The target is a PQQ-binding-like beta-propeller repeat protein from Bacillaceae.

Target sequence: MRLVNKYNDYELYEFESQSELKEYVEVNQSILINTKCVDKKKFYGISIKIKESTFIGIFGGVHGIKPSALIARMEKCILISIDEKIYCVDLKGNGMRWVKEFDSVVYEVMKVSDVTFLVICELGVVSLTYKGEKQWEHTSDVITDFELDSNILRLSTYEGEYSLLLDSGNVI

Starting minibinder sequence: QRYSFSRFVDDNDKEIVIAQQKLLKEMVQAFKKEKKEEGDDDDEEEKKEFKKFVKSARFILRKYFESLQ

Folding the sequences together gives this model.
């Protein structure tokens, strides 16, 4: 088990094998997500230490993109990206609420408010509620960089840089 | 806070993922150019074709780079 990243809200781990991850999940009485992934290239784990420790095992990473997580305290859930999918699991890591698949690889999930969050994909951006309801969608060229600032998302793509209003997804 | 592409990439796969991203861009550009030359005005049909194209392109890129190992 190797620490990949340490973030303010969670830690991302990588396991050397499927067996190592499955054993860790079993010992910690946690869950595995994305278990139907046909090509199990990577074995990740997300560790969340709020009041109680929560661990979630993740199969996938077939495109070389790391999982991202967003802890939604008001909704008591965790949003986790892997490949083209987002999993919404209960904050205690004991149940899955919903799964959604996107048109391209998910790079990041980012908080906007207590009601909505952003899904940054390689070819676009989607705004969702924490219940998985799409608010708007923006299609782009390949995204290389982005910056969230107040009510604006700045995007860098191979075709240029521009900004979106977070409320509507409209280009400024 | 600013996020660059390298933040999302597993360091063990960085060179391969960057190469895949550049090829994906070229494939997307070629797809868009071909659709422009066909004069297809149906935005809904074009969106469905684009989504199918992206999935196929990602599958091809993954298989190609796997074969180089």
């Amino acid at each position: 088990m190797r620490l990949v990243n340490k973030y303010n809200d969670y830690e991302l781990y990588e396991f050397e094998s499927q067996s190592e991850l499955k054993e860790y999940v079993e010992v910690n009485q946690s869950i595995l997500i994305n278990t139907k992934c046909v090509d199990k290239k990577k074995f990740y784990g997300i560790s969340i230490k709020i009041k109680e420790s929560t661990f979630i095992g993740i199969f996938g990473g077939v495109h070389g993109i790391k999982p991202s997580a967003l802890i939604a305290r008001m909704e008591k859930c965790i949003l986790i990206s892997i490949d083209e999918k987002i999993y919404c699991v209960d904050l205690k890591g004991n149940g899955m609420r919903w799964v959604k698949e996107f048109d391209s690889v998910v790079y990041e999930v980012m908080k906007v408010s207590d009601v909505t969050f952003l899904v940054i994909c390689e070819l676009g951006v989607v705004s969702l509620t924490y219940k998985g309801e799409k608010q708007w969608e923006h299609t782009s060229d390949v995204i290389t960089d982005f910056e969230l600032d107040s009510n604006i998302l700045r995007l860098s793509t191979y075709e240029g840089e521009y900004s979106l209003l977070l409320d509507s997804g409209n280009v400024i | 806070q600013r996020y660059s592409f390298s933040r999302f990439v597993d360091d063990n796969d960085k060179e391969i993922v960057i190469a895949q991203q550049k090829l994906l861009k070229e494939m997307v550009q070629a797809f868009k150019k071909e659709k422009k030359e066909e004069g297809d005005d149906d935005d809904e049909e074009e969106k469905k074709e684009f989504k199918k194209f992206v999935k196929s392109a990602r599958f091809i890129l993954r298989k190609y780079f796997e074969s180089l190992q």

Nothing here is measured in a laboratory: structures and effects on binding alike are computed predictions.

Is the F8L/R58M/R62F variant predicted to bind more strongly than the starting design, our initial baseline?

Prediction: No, about equally, so the baseline stays. Like Phe8, binder Leu8 packs against target Tyr107 and Phe146 and makes a backbone hydrogen bond with Lys66, suggesting that a smaller hydrophobic side chain can serve here. Replacing the two arginines in the binder's second helix removes salt bridges to target Glu122 and Asp39, though new contacts elsewhere may compensate.

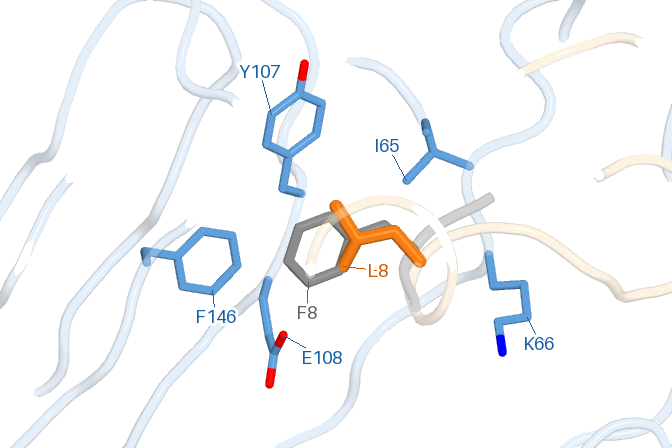
F8L, with the old side chain gray, the new one orange, and target Ile65, Lys66, Tyr107, Glu108 and Phe146 blue. Here and below, any dashes link polar atoms that lie close in one sampled model; the text counts only contacts that most of the models share.

May I ask whether F50R is bad news for predicted binding?

Prediction: No, neither good nor bad, and it is set aside. In the binder's second helix, Phe50 rests against target Leu123. Arginine instead meets target Thr139 and hydrogen-bonds to the Ser140 backbone, apparently an even trade.

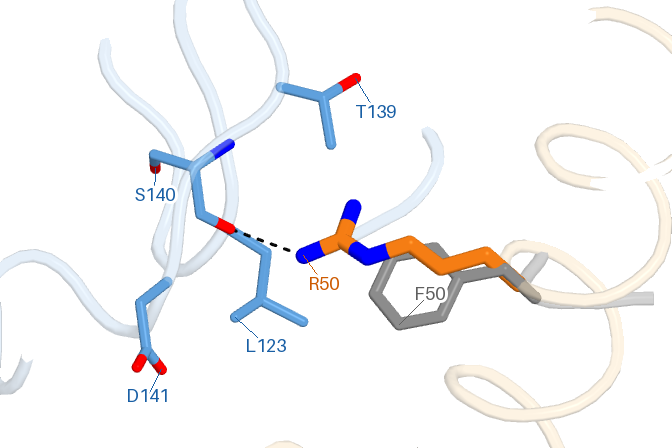
F50R beside target Leu123, Thr139, Ser140 and Asp141.

What is the verdict on F8E/Q21V: a help, a hindrance, or neither for modelled binding?

Prediction: A large hindrance, and the pair is dropped. The variant cannot be placed reliably, so its contacts are unknown. Glutamate would put a charge where binder Phe8 lies against target Tyr107, Phe146 and the acidic Glu108, while valine cannot reproduce the side-chain hydrogen bond from binder Gln21 to target Tyr158. Either could be responsible.

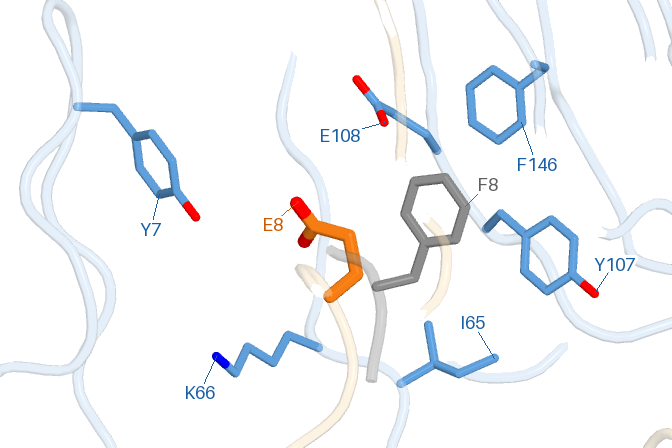
F8E among target residues including Tyr107, Glu108 and Phe146.

Is the V9R/Q21I/R62H variant expected to enhance binding?

Prediction: No, it reduces computed binding and is discarded. Binder Arg9 leans on target Ile65, which binder Phe5 no longer does. Binder Ile21 holds target Tyr158 only through a backbone hydrogen bond, and the salt bridges from binder Arg62 to target Asp39 and binder Asp13 to target Lys42 disappear. The cost cannot be assigned to one substitution.

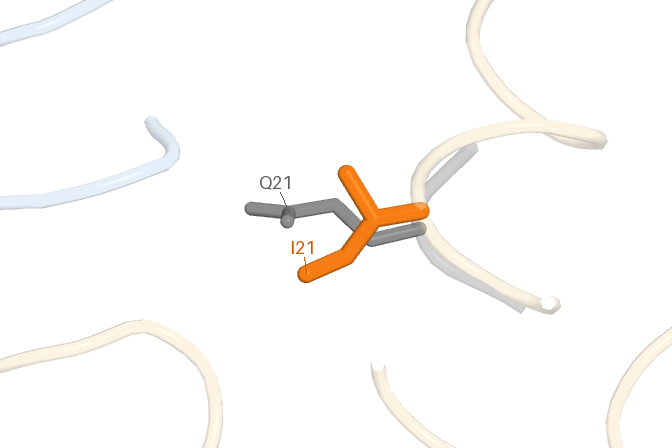
Q21I, with the old binder laid onto the new pose and no target residue near enough to draw.

Is V9R/K55M predicted to be a stronger binder than the baseline?

Prediction: No, weaker, so the baseline stands. Binder Met55 gains packing against target His63, Ser104 and Val105, but binder Asp10 loses its salt bridge to target Lys42. Once again, binder Arg9 settles against target Ile65 as binder Phe5 leaves it. The repetition suggests that arginine disturbs this binder loop, although V9R is not tested alone.

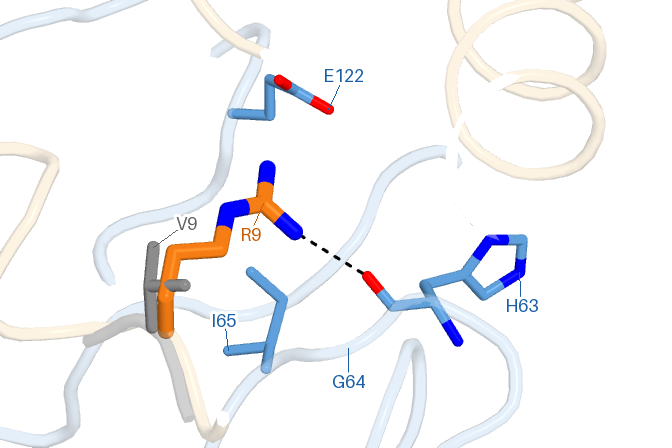
V9R near target His63, Gly64, Ile65 and Glu122.

Would Q21W/R58D be bad news for predicted binding?

Prediction: Yes, very bad news, and neither substitution is kept. No dependable bound arrangement emerges. Aspartate would turn the attraction between binder Arg58 and target Glu122 into repulsion, and tryptophan may be awkward to fit where binder Gln21 meets target Val142 and Tyr158.

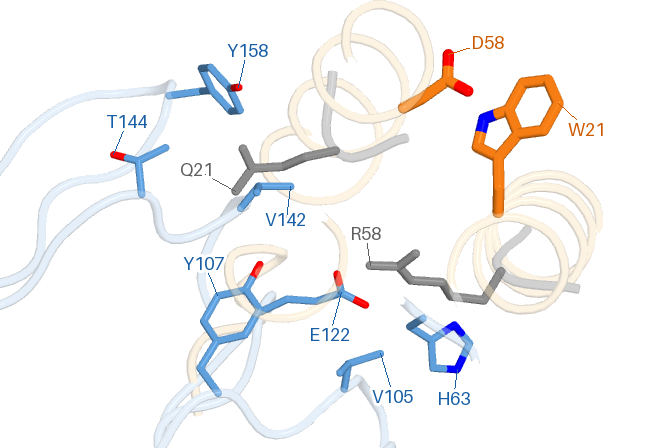
Q21W/R58D laid onto the earlier design's pose, near target His63, Glu122, Val142 and Tyr158.

Is N12S/E34K a help, a hindrance, or neither for modelled binding?

Prediction: Neither, really, so the baseline is unchanged. In the binder's first helix, Asn12 only grazes the target, whereas Ser12 hydrogen-bonds to target Lys42, with no evident net benefit. Binder position 34 makes no lasting contact with either charge.

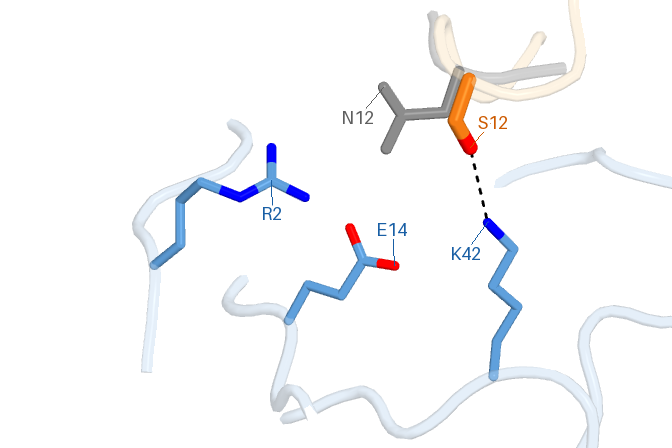
N12S beside target Arg2, Glu14 and Lys42.

Does D13Y/L24W enhance predicted binding?

Prediction: No, it reduces it greatly and is rejected. The variant's position on the target is uncertain. Tyrosine cannot form the salt bridge from binder Asp13 to target Lys42, and tryptophan may crowd the spot where binder Leu24 touches target Val142. Their effects cannot be separated.

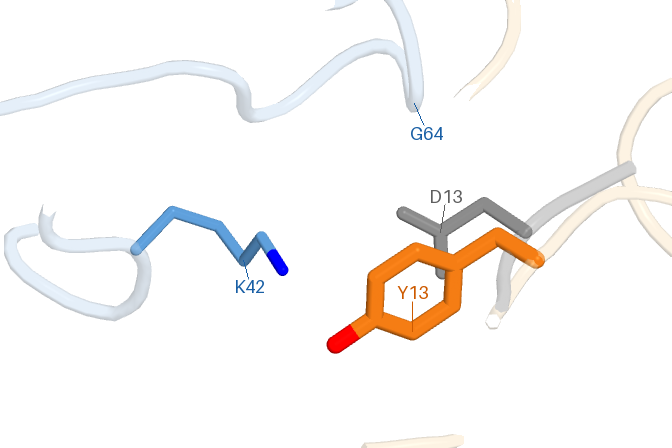
D13Y next to target Lys42 and Gly64.

Is the F50L variant expected to bind more strongly than the baseline?

Prediction: Yes, more strongly, and it becomes the baseline. Binder Leu50 lies against target Asp141, whereas Phe50 touches target Leu123. Elsewhere, binder Phe8, Val28 and Lys47 gain packing with target Ile65, Tyr158 and Thr139, respectively, while some contacts fade, including the packing of binder Gln21 against target Tyr158. The smaller hydrophobic side chain may let the helices settle more comfortably.

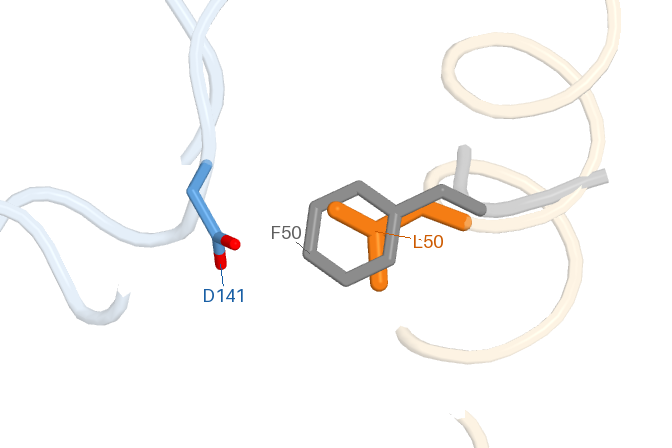
F50L beside target Asp141, with the old binder laid onto the new pose.

Could you tell me whether K47E is bad news for computed binding?

Prediction: No, it makes little difference and is not adopted. Lysine and glutamate both rest against target Thr139, so this contact from the binder's second helix seems indifferent to charge.

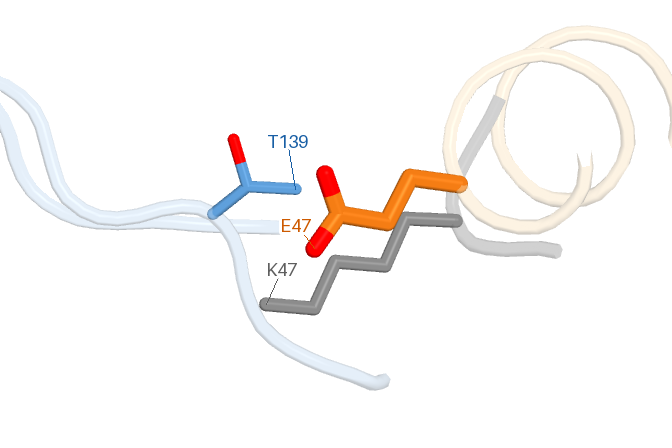
K47E next to target Thr139.

What is the verdict on N12S alone: a help, a hindrance, or neither for predicted binding?

Prediction: Neither, and the F50L baseline stays. Here binder Asn12 hydrogen-bonds to target Glu14. Serine exchanges that bond for one with target Lys42, apparently of similar worth.

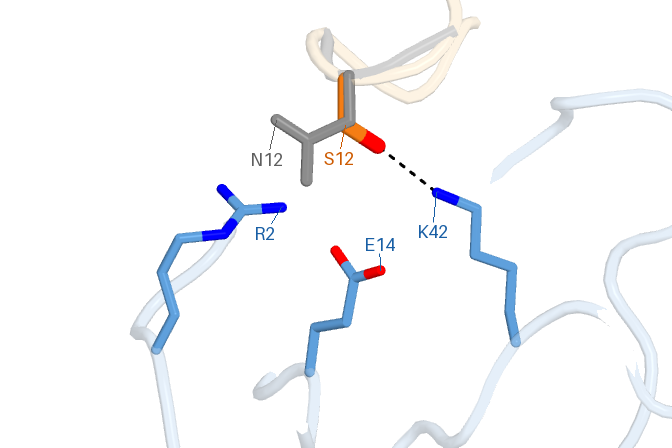
N12S with target Arg2, Glu14 and Lys42.

Does F5L/V9I enhance modelled binding?

Prediction: No, it is essentially unaltered, and the pair is left out. Binder Leu5 loses contact with target Ile65 but keeps the packing against Tyr107 and the backbone bond with Thr144. Binder Ile9, like valine, only brushes the target. The loop appears to tolerate these hydrophobic replacements.

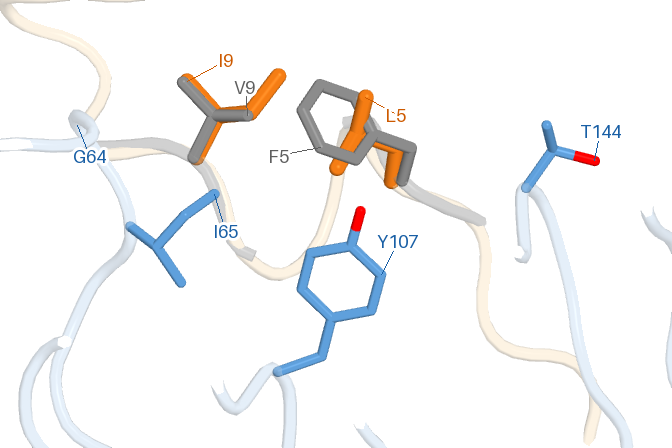
F5L/V9I near target Gly64, Ile65, Tyr107 and Thr144.

Is D10S/K32R predicted to be a stronger binder than the baseline?

Prediction: No, weaker, so it is discarded. Binder Ser10 keeps the backbone bond with target Gly64 but gives up the salt bridges to Arg2 and Lys42 and the hydrogen bond to Tyr44. These losses may outweigh the relief of removing a negative charge beside target Glu14. Binder Arg32 preserves lysine's salt bridges to target Asp141 and Glu159, which points toward D10S without proving it the cause.

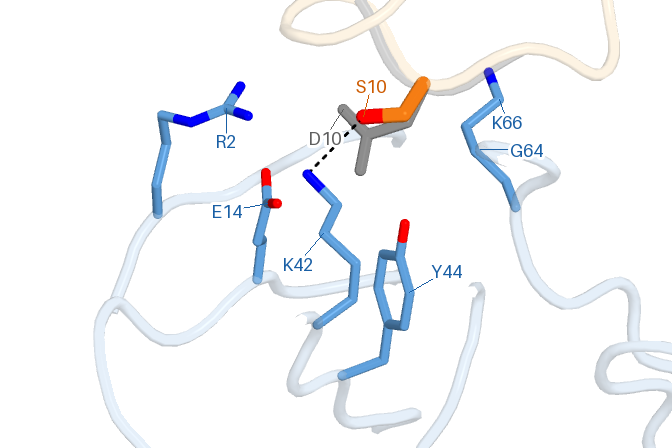
D10S among target Arg2, Glu14, Lys42, Tyr44, Gly64 and Lys66.

May I ask whether D10N/D11P/N12S is bad news for predicted binding?

Prediction: No, it is good news, and all three join the baseline. Binder Asn10 also gives up the salt bridges, but unlike serine it retains the hydrogen bond to target Tyr44 and adds one to Glu14, replacing a like-charge encounter. Binder Pro11 scarcely reaches the target and may steady the start of the first helix, while binder Ser12 bonds to target Lys42. Since N12S alone is neutral, the gain probably involves the other substitutions or the combination.

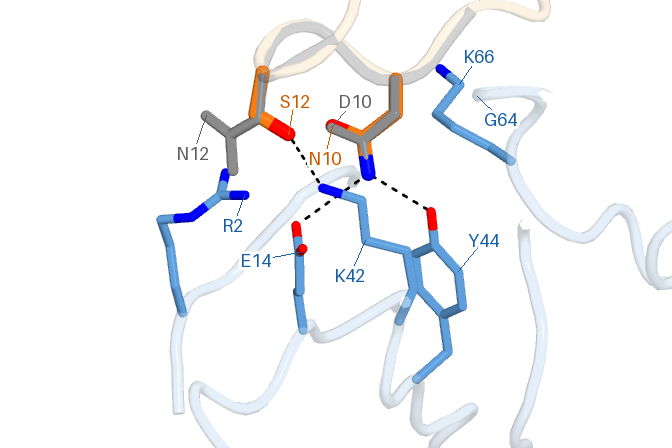
D10N and N12S among target Arg2, Glu14, Lys42, Tyr44, Gly64 and Lys66.

Would you call Q21N/K25Y/R58P a help, a hindrance, or neither for computed binding?

Prediction: A severe hindrance, and the baseline holds. There is no trustworthy model of this complex. Proline removes the side chain that pairs with target Glu122 and may distort the binder's second helix. The other substitutions alter the binder surface facing target Tyr158 and could also contribute.

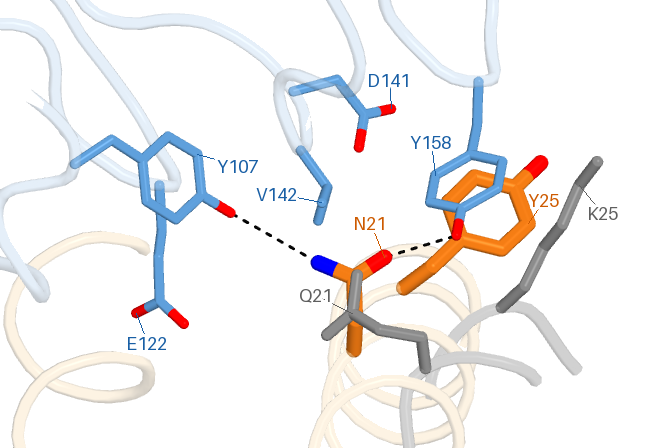
Q21N and K25Y with target Tyr107, Glu122, Asp141, Val142 and Tyr158.

Is R7D/K32H expected to enhance binding?

Prediction: Yes, it enhances modelled binding and becomes the baseline. Binder Asp7 keeps the backbone hydrogen bond to target Lys66, and its negative charge may suit that lysine better. Binder His32 replaces the salt bridges with a hydrogen bond to target Asp141 while still lying against Glu159. Binder Gln21 also regains its hydrogen bond to target Tyr158. Neither substitution can be credited alone.

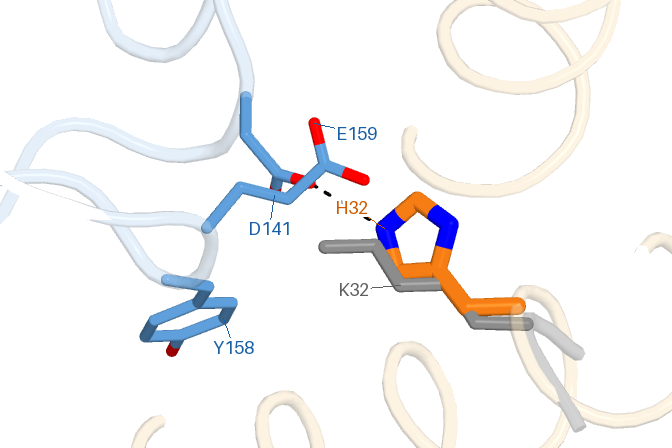
K32H beside target Asp141, Tyr158 and Glu159.

Is the Y3R variant predicted to bind more strongly than the baseline?

Prediction: No, about equally, so it is not retained. On the binder's strand, Arg3 trades tyrosine's packing against target Met110 for a salt bridge with Glu108. The packing and backbone pairing with target Phe146 survive, which may explain the tolerance.

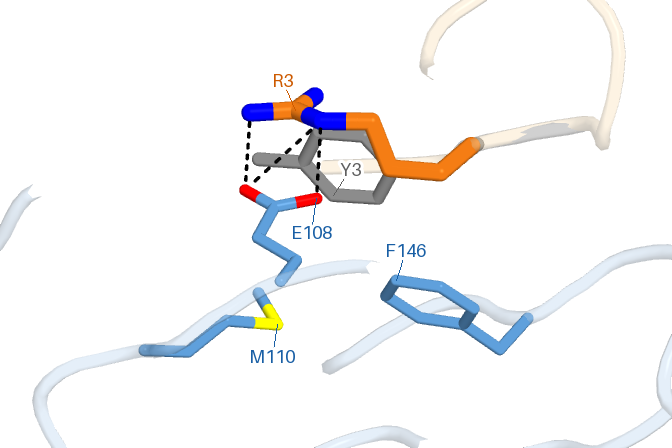
Y3R near target Glu108, Met110 and Phe146.

The best design overall carries R7D/D10N/D11P/N12S/K32H/F50L. It is predicted to bind far better than the starting design, with a confidently modelled interface.

Final sequence: QRYSFSDFVNPSDKEIVIAQQKLLKEMVQAFHKEKKEEGDDDDEEEKKELKKFVKSARFILRKYFESLQ

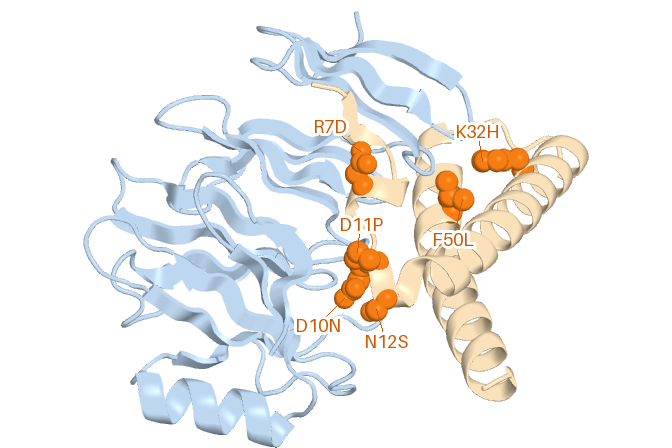
The whole final complex, with the target pale blue, the binder pale orange and the side chains that differ from the start as orange spheres.

The predictions favor a binder whose strand and loop make backbone bonds from positions 3, 5, 8 and 10 to target Phe146, Thr144, Lys66 and Gly64, respectively. Hydrophobic side chains suit binder positions 5 and 8 beside target Tyr107, while position 3 accepts tyrosine or arginine. Near target Glu14, Lys42 and Tyr44, the favored binder combination is Asn10, Pro11 and Ser12, with Asp13 retained.

Along the binder's helices, the predictions favor leucine at 50 and histidine at 32, the latter together with Asp7 in the loop. They also support keeping binder Gln21 beside target Tyr158, since every variant replacing it fares worse, though always with other substitutions. Binder Arg58 pairs with target Glu122, but methionine is tolerated there in one combination.

The binder changes to avoid, all inferred from combined substitutions, are an acid at 8, arginine at 9, serine at 10, bulky aromatics at 13 and 24, and aspartate or proline at 58.